# Mutating a minibinder against a Pedobacter uracil-DNA glycosylase-like protein

The target is a uracil-DNA glycosylase-like domain-containing protein from Pedobacter, and the sequence used may be just one of its domains. The binding site combines helical surface and neighboring loops, presenting hydrophobic side chains, charged groups and exposed backbone.

Target sequence: MYSVTEISRQYQPAKVLLLFVSEAPGGGDKHFYLGNTNLFRTIYLAFSEVFGDFKSVEDFLQFFKGTGCFLEHLTCTPIDKSSVKIRKNQRQGGIEQLAHKIRTYQPRLIMILMKSIEQEVKESIDLSGLSFIEEIAVTCYPAGTESNRLACIRDTRVIISKLASILT

Starting minibinder, 68 residues: MSRFERLAERFLDEAARRLGRRRRRKARSALRVFISNNGSDDNDEEAVRALERFVDLIFLGFEREDRR

Backbone model:
Amino acid sequence: MYSVTEISRQYQPAKVLLLFVSEAPGGGDKHFYLGNTNLFRTIYLAFSEVFGDFKSVEDFLQFFKGTGCFLEHLTCTPIDKSSVKIRKNQRQGGIEQLAHKIRTYQPRLIMILMKSIEQEVKESIDLSGLSFIEEIAVTCYPAGTESNRLACIRDTRVIISKLASILT
Amino acid sequence: MSRFERLAERFLDEAARRLGRRRRRKARSALRVFISNNGSDDNDEEAVRALERFVDLIFLGFEREDRR
Repeated sequence: MYSVTEISRQYQPAKVLLLFVSEAPGGGDKHFYLGNTNLFRTIYLAFSEVFGDFKSVEDFLQFFKGTGCFLEHLTCTPIDKSSVKIRKNQRQGGIEQLAHKIRTYQPRLIMILMKSIEQEVKESIDLSGLSFIEEIAVTCYPAGTESNRLACIRDTRVIISKLASILT
Repeated sequence: MSRFERLAERFLDEAARRLGRRRRRKARSALRVFISNNGSDDNDEEAVRALERFVDLIFLGFEREDRR
């Protein structure tokens, strides 16, 4: 059984340039860095549209790492969807830990992968004390409707272009 | 110099022939970041594809700069 930290550790770049932030780690045996989540498939597709097909999940994840991309979560544990209040409390409870991670990684770009966590993630950014983040972008979580998935793909392709600009 | 680094220098030399001194320097710096993040890779075929993609990313950055 992998811990969340162990799964992602081999894919953490030495220099984080673009930090993606989602709400929570997956439940059960689902994880972005195992290549078996809807979020993974959506980001994978966005990169594939820019760079052509990847040979495998590992090929993509090594490229993702190489370009300075990394993914983190606002919460440390899977979300409890039993009530809006409980879910909101979990999000708020994640602000300080995410702020610490942002301060540690010092990303130049942040992509927030769900509109409903924008406020909490921006609060984490403020608490991190970083002043040099060049852009904070927000997109839909890619679930529910095809429109959400298409928006996430489009916005990810846009942030890839901005990553290109900061590399040069 | 590792095998991956030699391959990367070859790709940069070919792709950068028409770049001025400033852009060559930036491209080389960006490539070193990529190599540092990935480490050595013994699989030549995957390494070539990864380098091609990364060079495309670098030139996308120059293209955006040209658009102002």

The binder meets the target through its second and third helices. All structures here are modelled, and each statement about binding is a prediction from the modelled interface, not a measurement. Every variant carries one mutation and is compared with the best design so far.

## The edges and hydrophobic center of the site

Tryptophan in place of the binder's Phe62, on helix 3, is predicted to diminish binding sharply. Both rings rest against Thr168, the last residue of the target chain. The larger indole finds no new partner and may fit less well, although the contacts do not account for so large a loss.

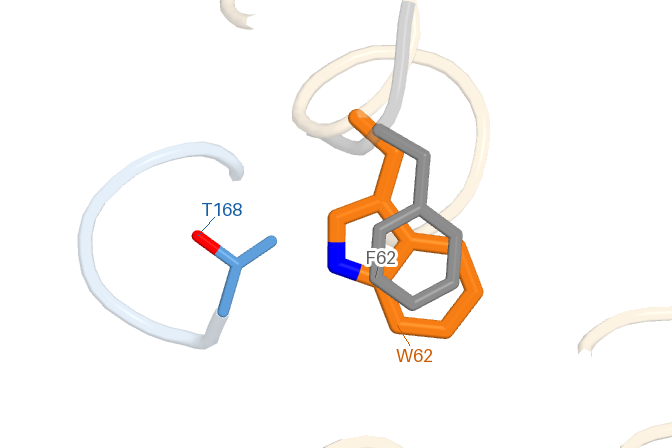
Tryptophan in place of binder Phe62 beside target Thr168, with the old side chain gray, the new one orange and the target blue. The close-ups each come from a single predicted structure, whose polar contacts are dashed; the text goes by what most predictions agree on, which may be fewer bonds.

Leucine in place of Asn38, on binder helix 2, is expected to reduce affinity greatly. The asparagine only grazes the target's Gln62, Lys65 and Gly66. The variant cannot be placed on the target with confidence, so the cause is unclear, and Asn38 stays.

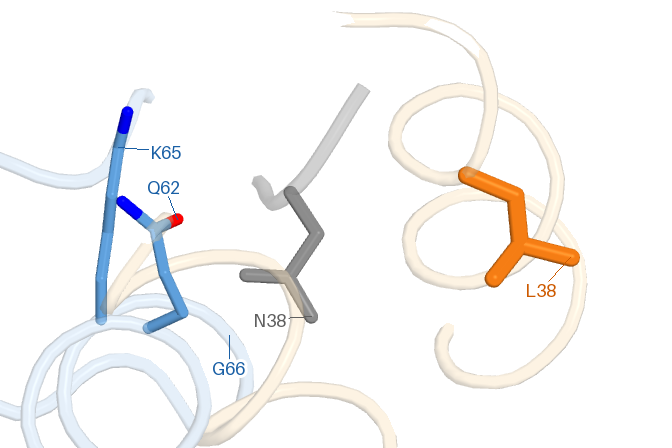
Leucine in place of binder Asn38, overlaid on the earlier design's pose, with target Gln62, Lys65 and Gly66.

With valine in place of Phe34, also on helix 2, affinity is expected to fall. The phenyl ring lies against the target's Phe63 and Gly66, whereas valine just brushes Gly66. Binder Val33 and Asp56 pick up contacts with target Leu167 and Phe51, respectively, but these apparently cannot replace a ring covering the surface beside a glycine.

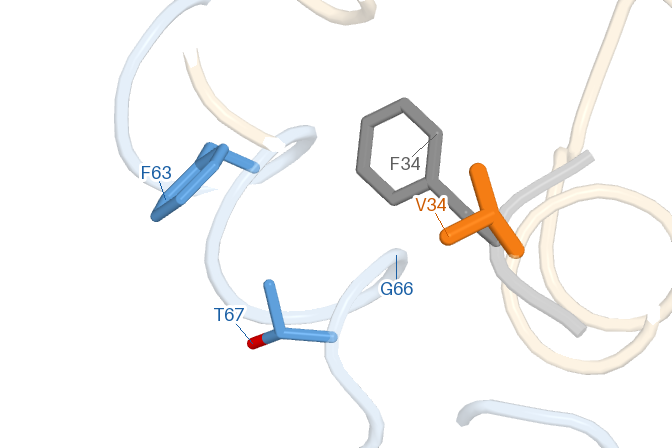
Valine in place of binder Phe34, with target Phe63, Gly66 and Thr67.

Alanine in place of the neighboring Val33 leaves predicted binding about the same. Valine makes only glancing contact with target Gly66, and alanine has no lasting partner. Binder Ala30 loses touch with target Leu167, and binder Asn37 loses its hydrogen bond to the target's Lys15 backbone, but binder Arg49 also leaves the like charge of target Lys55. Val33 is retained.

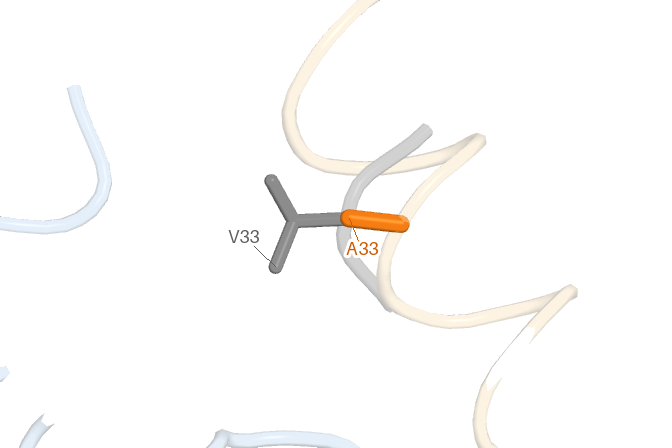
Alanine in place of binder Val33, with no target residue near enough to draw.

Tyrosine in place of the binder's Phe62 is predicted to diminish binding, though less than tryptophan. The ring still meets target Thr168, and its hydroxyl gains no hydrogen bond to the target. Both substitutes add bulk and a polar group, which suggests that a plain phenyl ring suits this edge better.

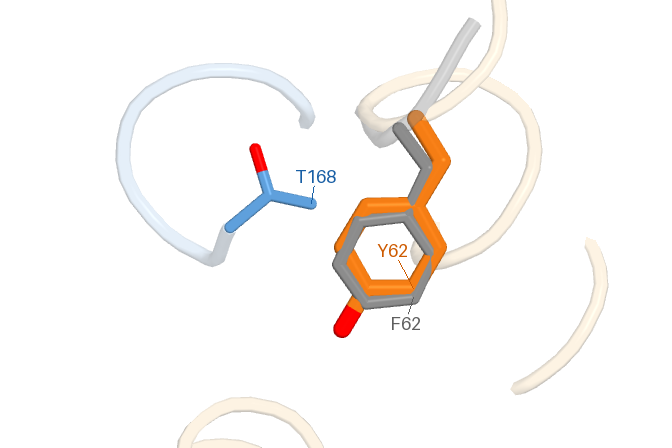
Tyrosine in place of binder Phe62, next to target Thr168.

## Exposed backbone and the target's C-terminal helix

Lysine in place of Arg53, on binder helix 3, is expected to enhance affinity. Arginine lies against the target's Phe51, Phe54 and Phe63, hydrogen-bonds to its Asp53 backbone and forms a salt bridge with its Asp59. Lysine gives up the salt bridge but bonds to the backbone of both Phe51 and Asp53, while staying against Phe54 and Phe63. Its compact ammonium group probably fits these carbonyls better, and binder Arg49 no longer sits near target Lys55. Lys53 is carried forward.

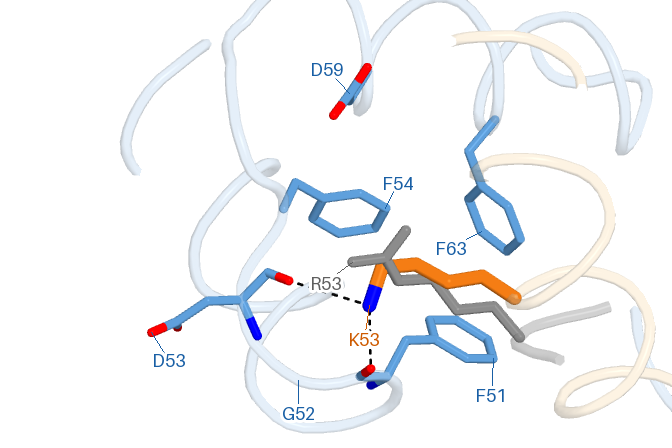
Lysine in place of binder Arg53, among target Phe51, Gly52, Asp53, Phe54, Asp59 and Phe63.

A variant with asparagine in place of Lys26, on binder helix 2, is expected to have reduced affinity. Either side chain hydrogen-bonds to the backbone of target Thr168, so the contacts do not explain the difference. Lysine's reach or its positive charge may be useful near the end of the target chain.

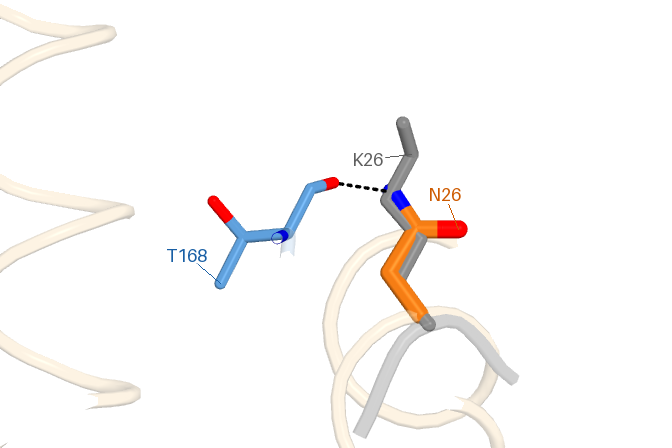
Asparagine in place of binder Lys26, near target Thr168.

Threonine in place of Asn37, further along helix 2, is predicted to diminish binding severely. Asparagine nestles against the target's Pro13, Lys15 and Gly66 and hydrogen-bonds to the backbone of Ala14, Lys15 and Gly66. Threonine touches only Lys65 and Gly66 and makes none of these bonds, and binder Ala30 slips off target Leu167. An amide both donates and accepts hydrogen bonds, and the shorter, branched threonine seems unable to bridge the same backbone groups.

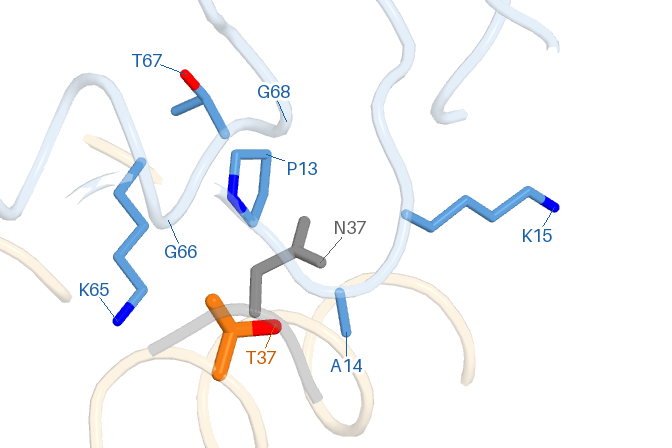
Threonine in place of binder Asn37, with target Pro13, Ala14, Lys15 and Lys65 through Gly68.

For histidine in place of the binder's Lys53, a large reduction in affinity is expected. The imidazole contacts the target's Phe51, Phe54 and Phe63 and keeps the Phe51 backbone bond, but loses the one to Asp53. Binder Arg64 also loses its bond to the target's Ser161 backbone. Lysine and arginine both reach Asp53, suggesting that this position needs a long, flexible cation, which the rigid and mostly neutral histidine cannot supply.

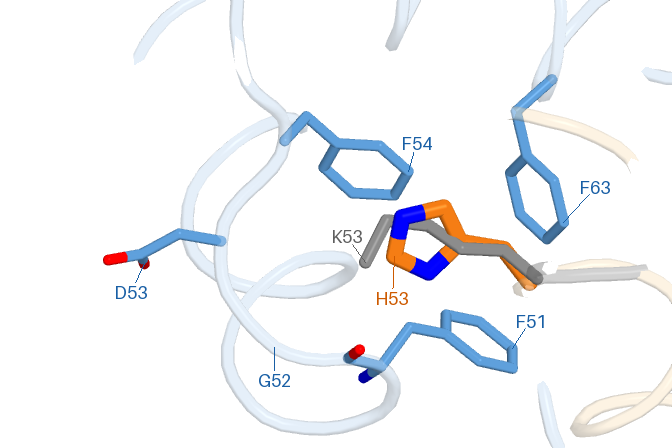
Histidine in place of binder Lys53, with target Phe51, Gly52, Asp53, Phe54 and Phe63.

Leucine in place of Arg64, toward the end of binder helix 3, is predicted to boost binding. Arginine hydrogen-bonds to the target's Ser161 backbone and Ser165, whereas leucine simply rests against Ser161. Binder Arg49 also returns to the vicinity of target Lys55, so the contacts alone do not explain the gain. Exposed hydrogen bonds compete with water and may be worth less than a compact nonpolar contact. Leu64 joins Lys53 in the best design so far.

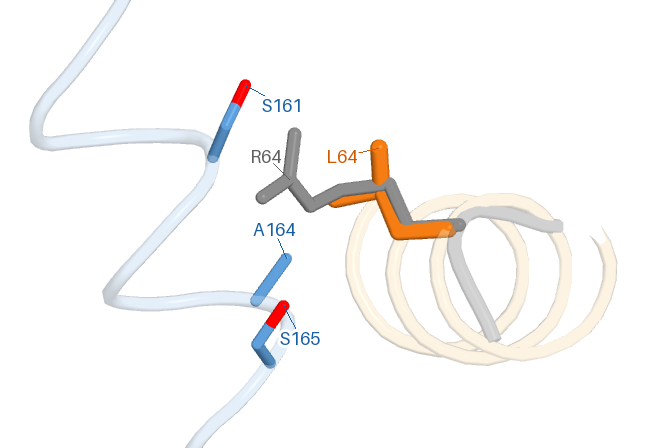
Leucine in place of binder Arg64, beside target Ser161, Ala164 and Ser165.

## Helix 3 along the hydrophobic and acidic surfaces

Leucine in place of the binder's Ala50 is expected to have little effect on affinity. Alanine touches only target Phe63, while leucine also reaches Asp59 and Gln62, and binder Glu46 loses contact with target Glu58. The added partners are polar and probably offer leucine little, so Ala50 remains.

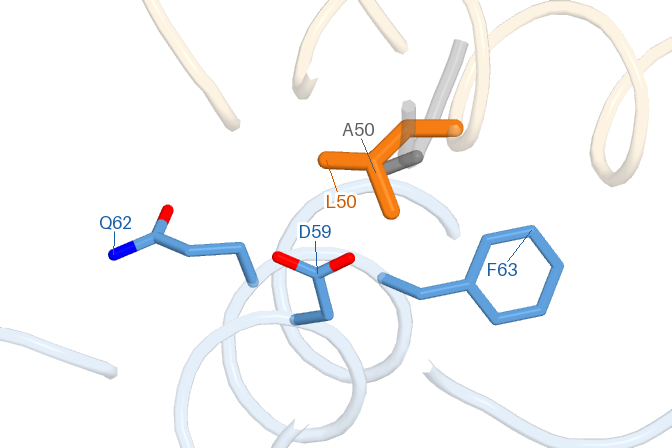
Leucine in place of binder Ala50, with target Asp59, Gln62 and Phe63.

Predicted binding is essentially unchanged by isoleucine in place of the binder's Leu60. Both isomers sit against target Ala164, which seems to accept either shape. Elsewhere, binder Lys26 settles against target Thr168, while binder Glu46 moves off target Glu58 and Asp59, and binder Arg49 off target Lys55. Leu60 is kept.

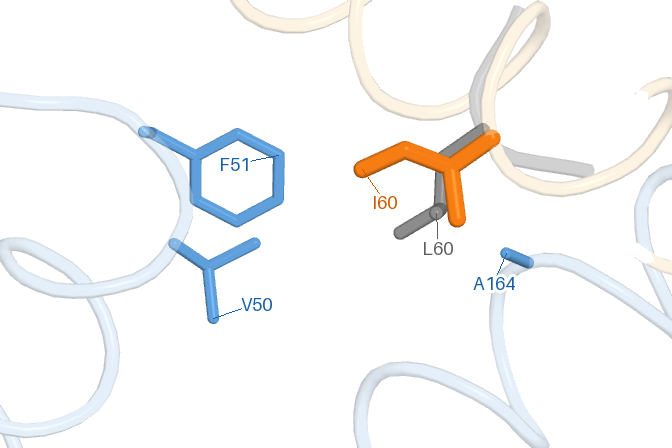
Isoleucine in place of binder Leu60, with target Val50, Phe51 and Ala164.

Glutamine in place of the binder's Glu46 is expected to enhance affinity. Glutamate lies against the target's Glu58 and Asp59, with its negative charge close to that of Asp59. Glutamine hydrogen-bonds to Asp59 and also touches Gln62, so a likely repulsion becomes an attraction with little change in size. Binder Asn38 gains contact with target Gln62, and binder Ile58 with target Leu167 and Thr168. Gln46 is carried forward.

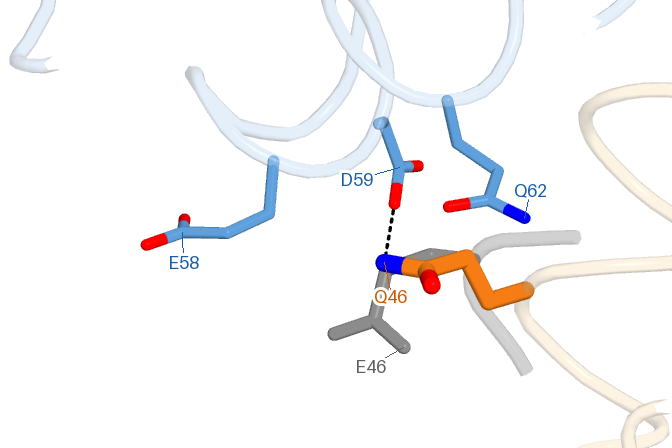
Glutamine in place of binder Glu46, facing target Glu58, Asp59 and Gln62.

## Helix 2 and its margins

Leucine in place of the binder's Asn38, now alongside Gln46, Lys53 and Leu64, is predicted to boost binding. Here asparagine contacts target Gln62 and hydrogen-bonds to the Gly66 backbone. Leucine keeps the Gln62 contact, and its own backbone bonds to target Lys65, while binder Asp56 loses contact with target Phe51. The same mutation is strongly unfavorable in the starting design, so its effect evidently depends on context. The intervening mutations may seat the helix so that leucine fits, but no variant isolates which one matters. Leu38 is adopted.

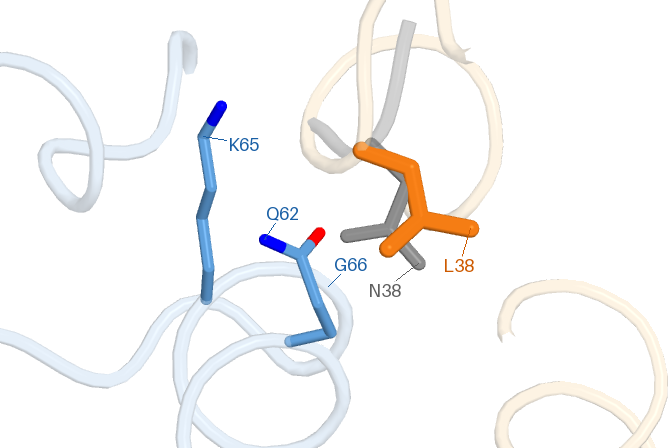
Leucine in place of binder Asn38, with target Gln62, Lys65 and Gly66.

With isoleucine in place of the binder's Leu31, predicted binding diminishes. Neither residue consistently touches the target, so the effect is probably indirect: a β-branched side chain may alter how the binder's helices fit together. Binder Phe54 gains contacts with target Thr67 and Leu167, but binder Ala30 and Ile58 both lose Leu167, and Ile58 also loses Thr168. Leu31 stays.

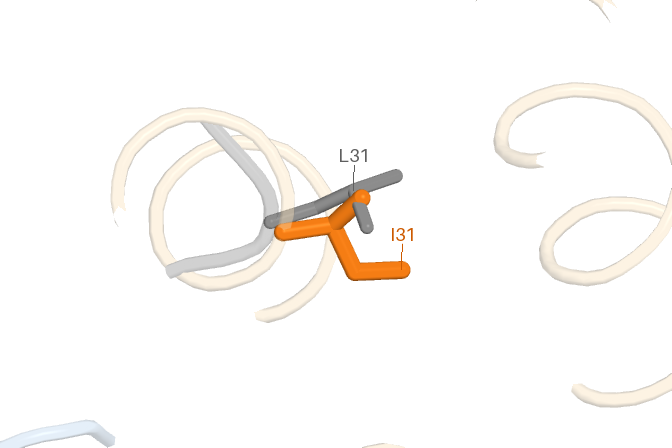
Isoleucine in place of binder Leu31, with no target residue close enough to show.

Isoleucine in place of the binder's Val33 is expected to leave affinity much as it is. Both lie against target Lys15, and binder Asp56 regains contact with target Phe51. Together with the alanine variant, this suggests a tolerant position at the rim, and valine is retained.

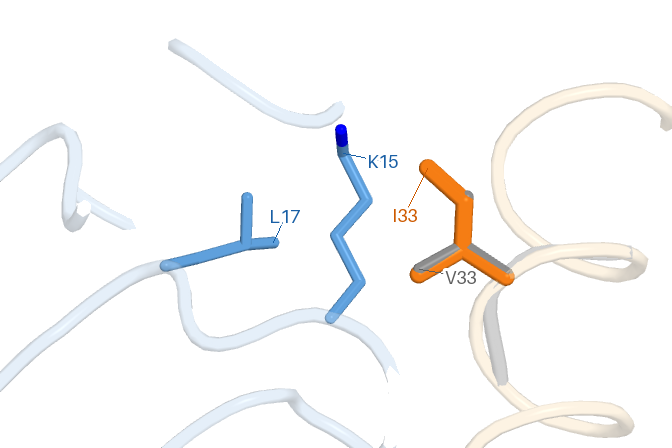
Isoleucine in place of binder Val33, near target Lys15 and Leu17.

## The resulting complex

The best design overall carries Leu38, Gln46, Lys53 and Leu64. It is predicted to bind far better than the starting design, and its interface is modelled with confidence.

Final sequence: MSRFERLAERFLDEAARRLGRRRRRKARSALRVFISNLGSDDNDEQAVRALEKFVDLIFLGFELEDRR

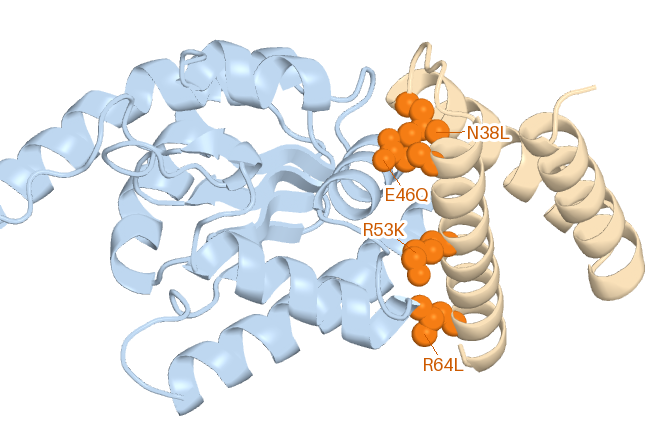
The whole final complex, with the target pale blue, the binder pale orange and the side chains that differ from the start as orange spheres.

## What the target wants from a binder

The predictions favor polar side chains that reach the target's exposed backbone. Binder position 37 calls for asparagine, bonding to target Ala14, Lys15 and Gly66. Position 53 does best with lysine, which lies among the target's phenylalanines and bonds to its Phe51 and Asp53 backbone. Lysine is also preferred at position 26, by target Thr168, and neutral glutamine at position 46, facing target Asp59.

Around these anchors, the models favor phenylalanine at binder positions 34 and 62, leucine at 64 and, in the context of the other adopted mutations, leucine at 38. Binder Leu57, never mutated here, spans the target's Phe51, Thr67, Ala164 and Leu167. Positions 33, 50 and 60 tolerate the aliphatic alternatives tried, without predicted gain.

The predictions argue against a negative charge beside target Asp59, shorter substitutes at binder positions 26, 34 and 37, histidine at 53, and larger or more polar rings at 62. They also disfavor isoleucine at position 31, even though that position makes no regular contact with the target.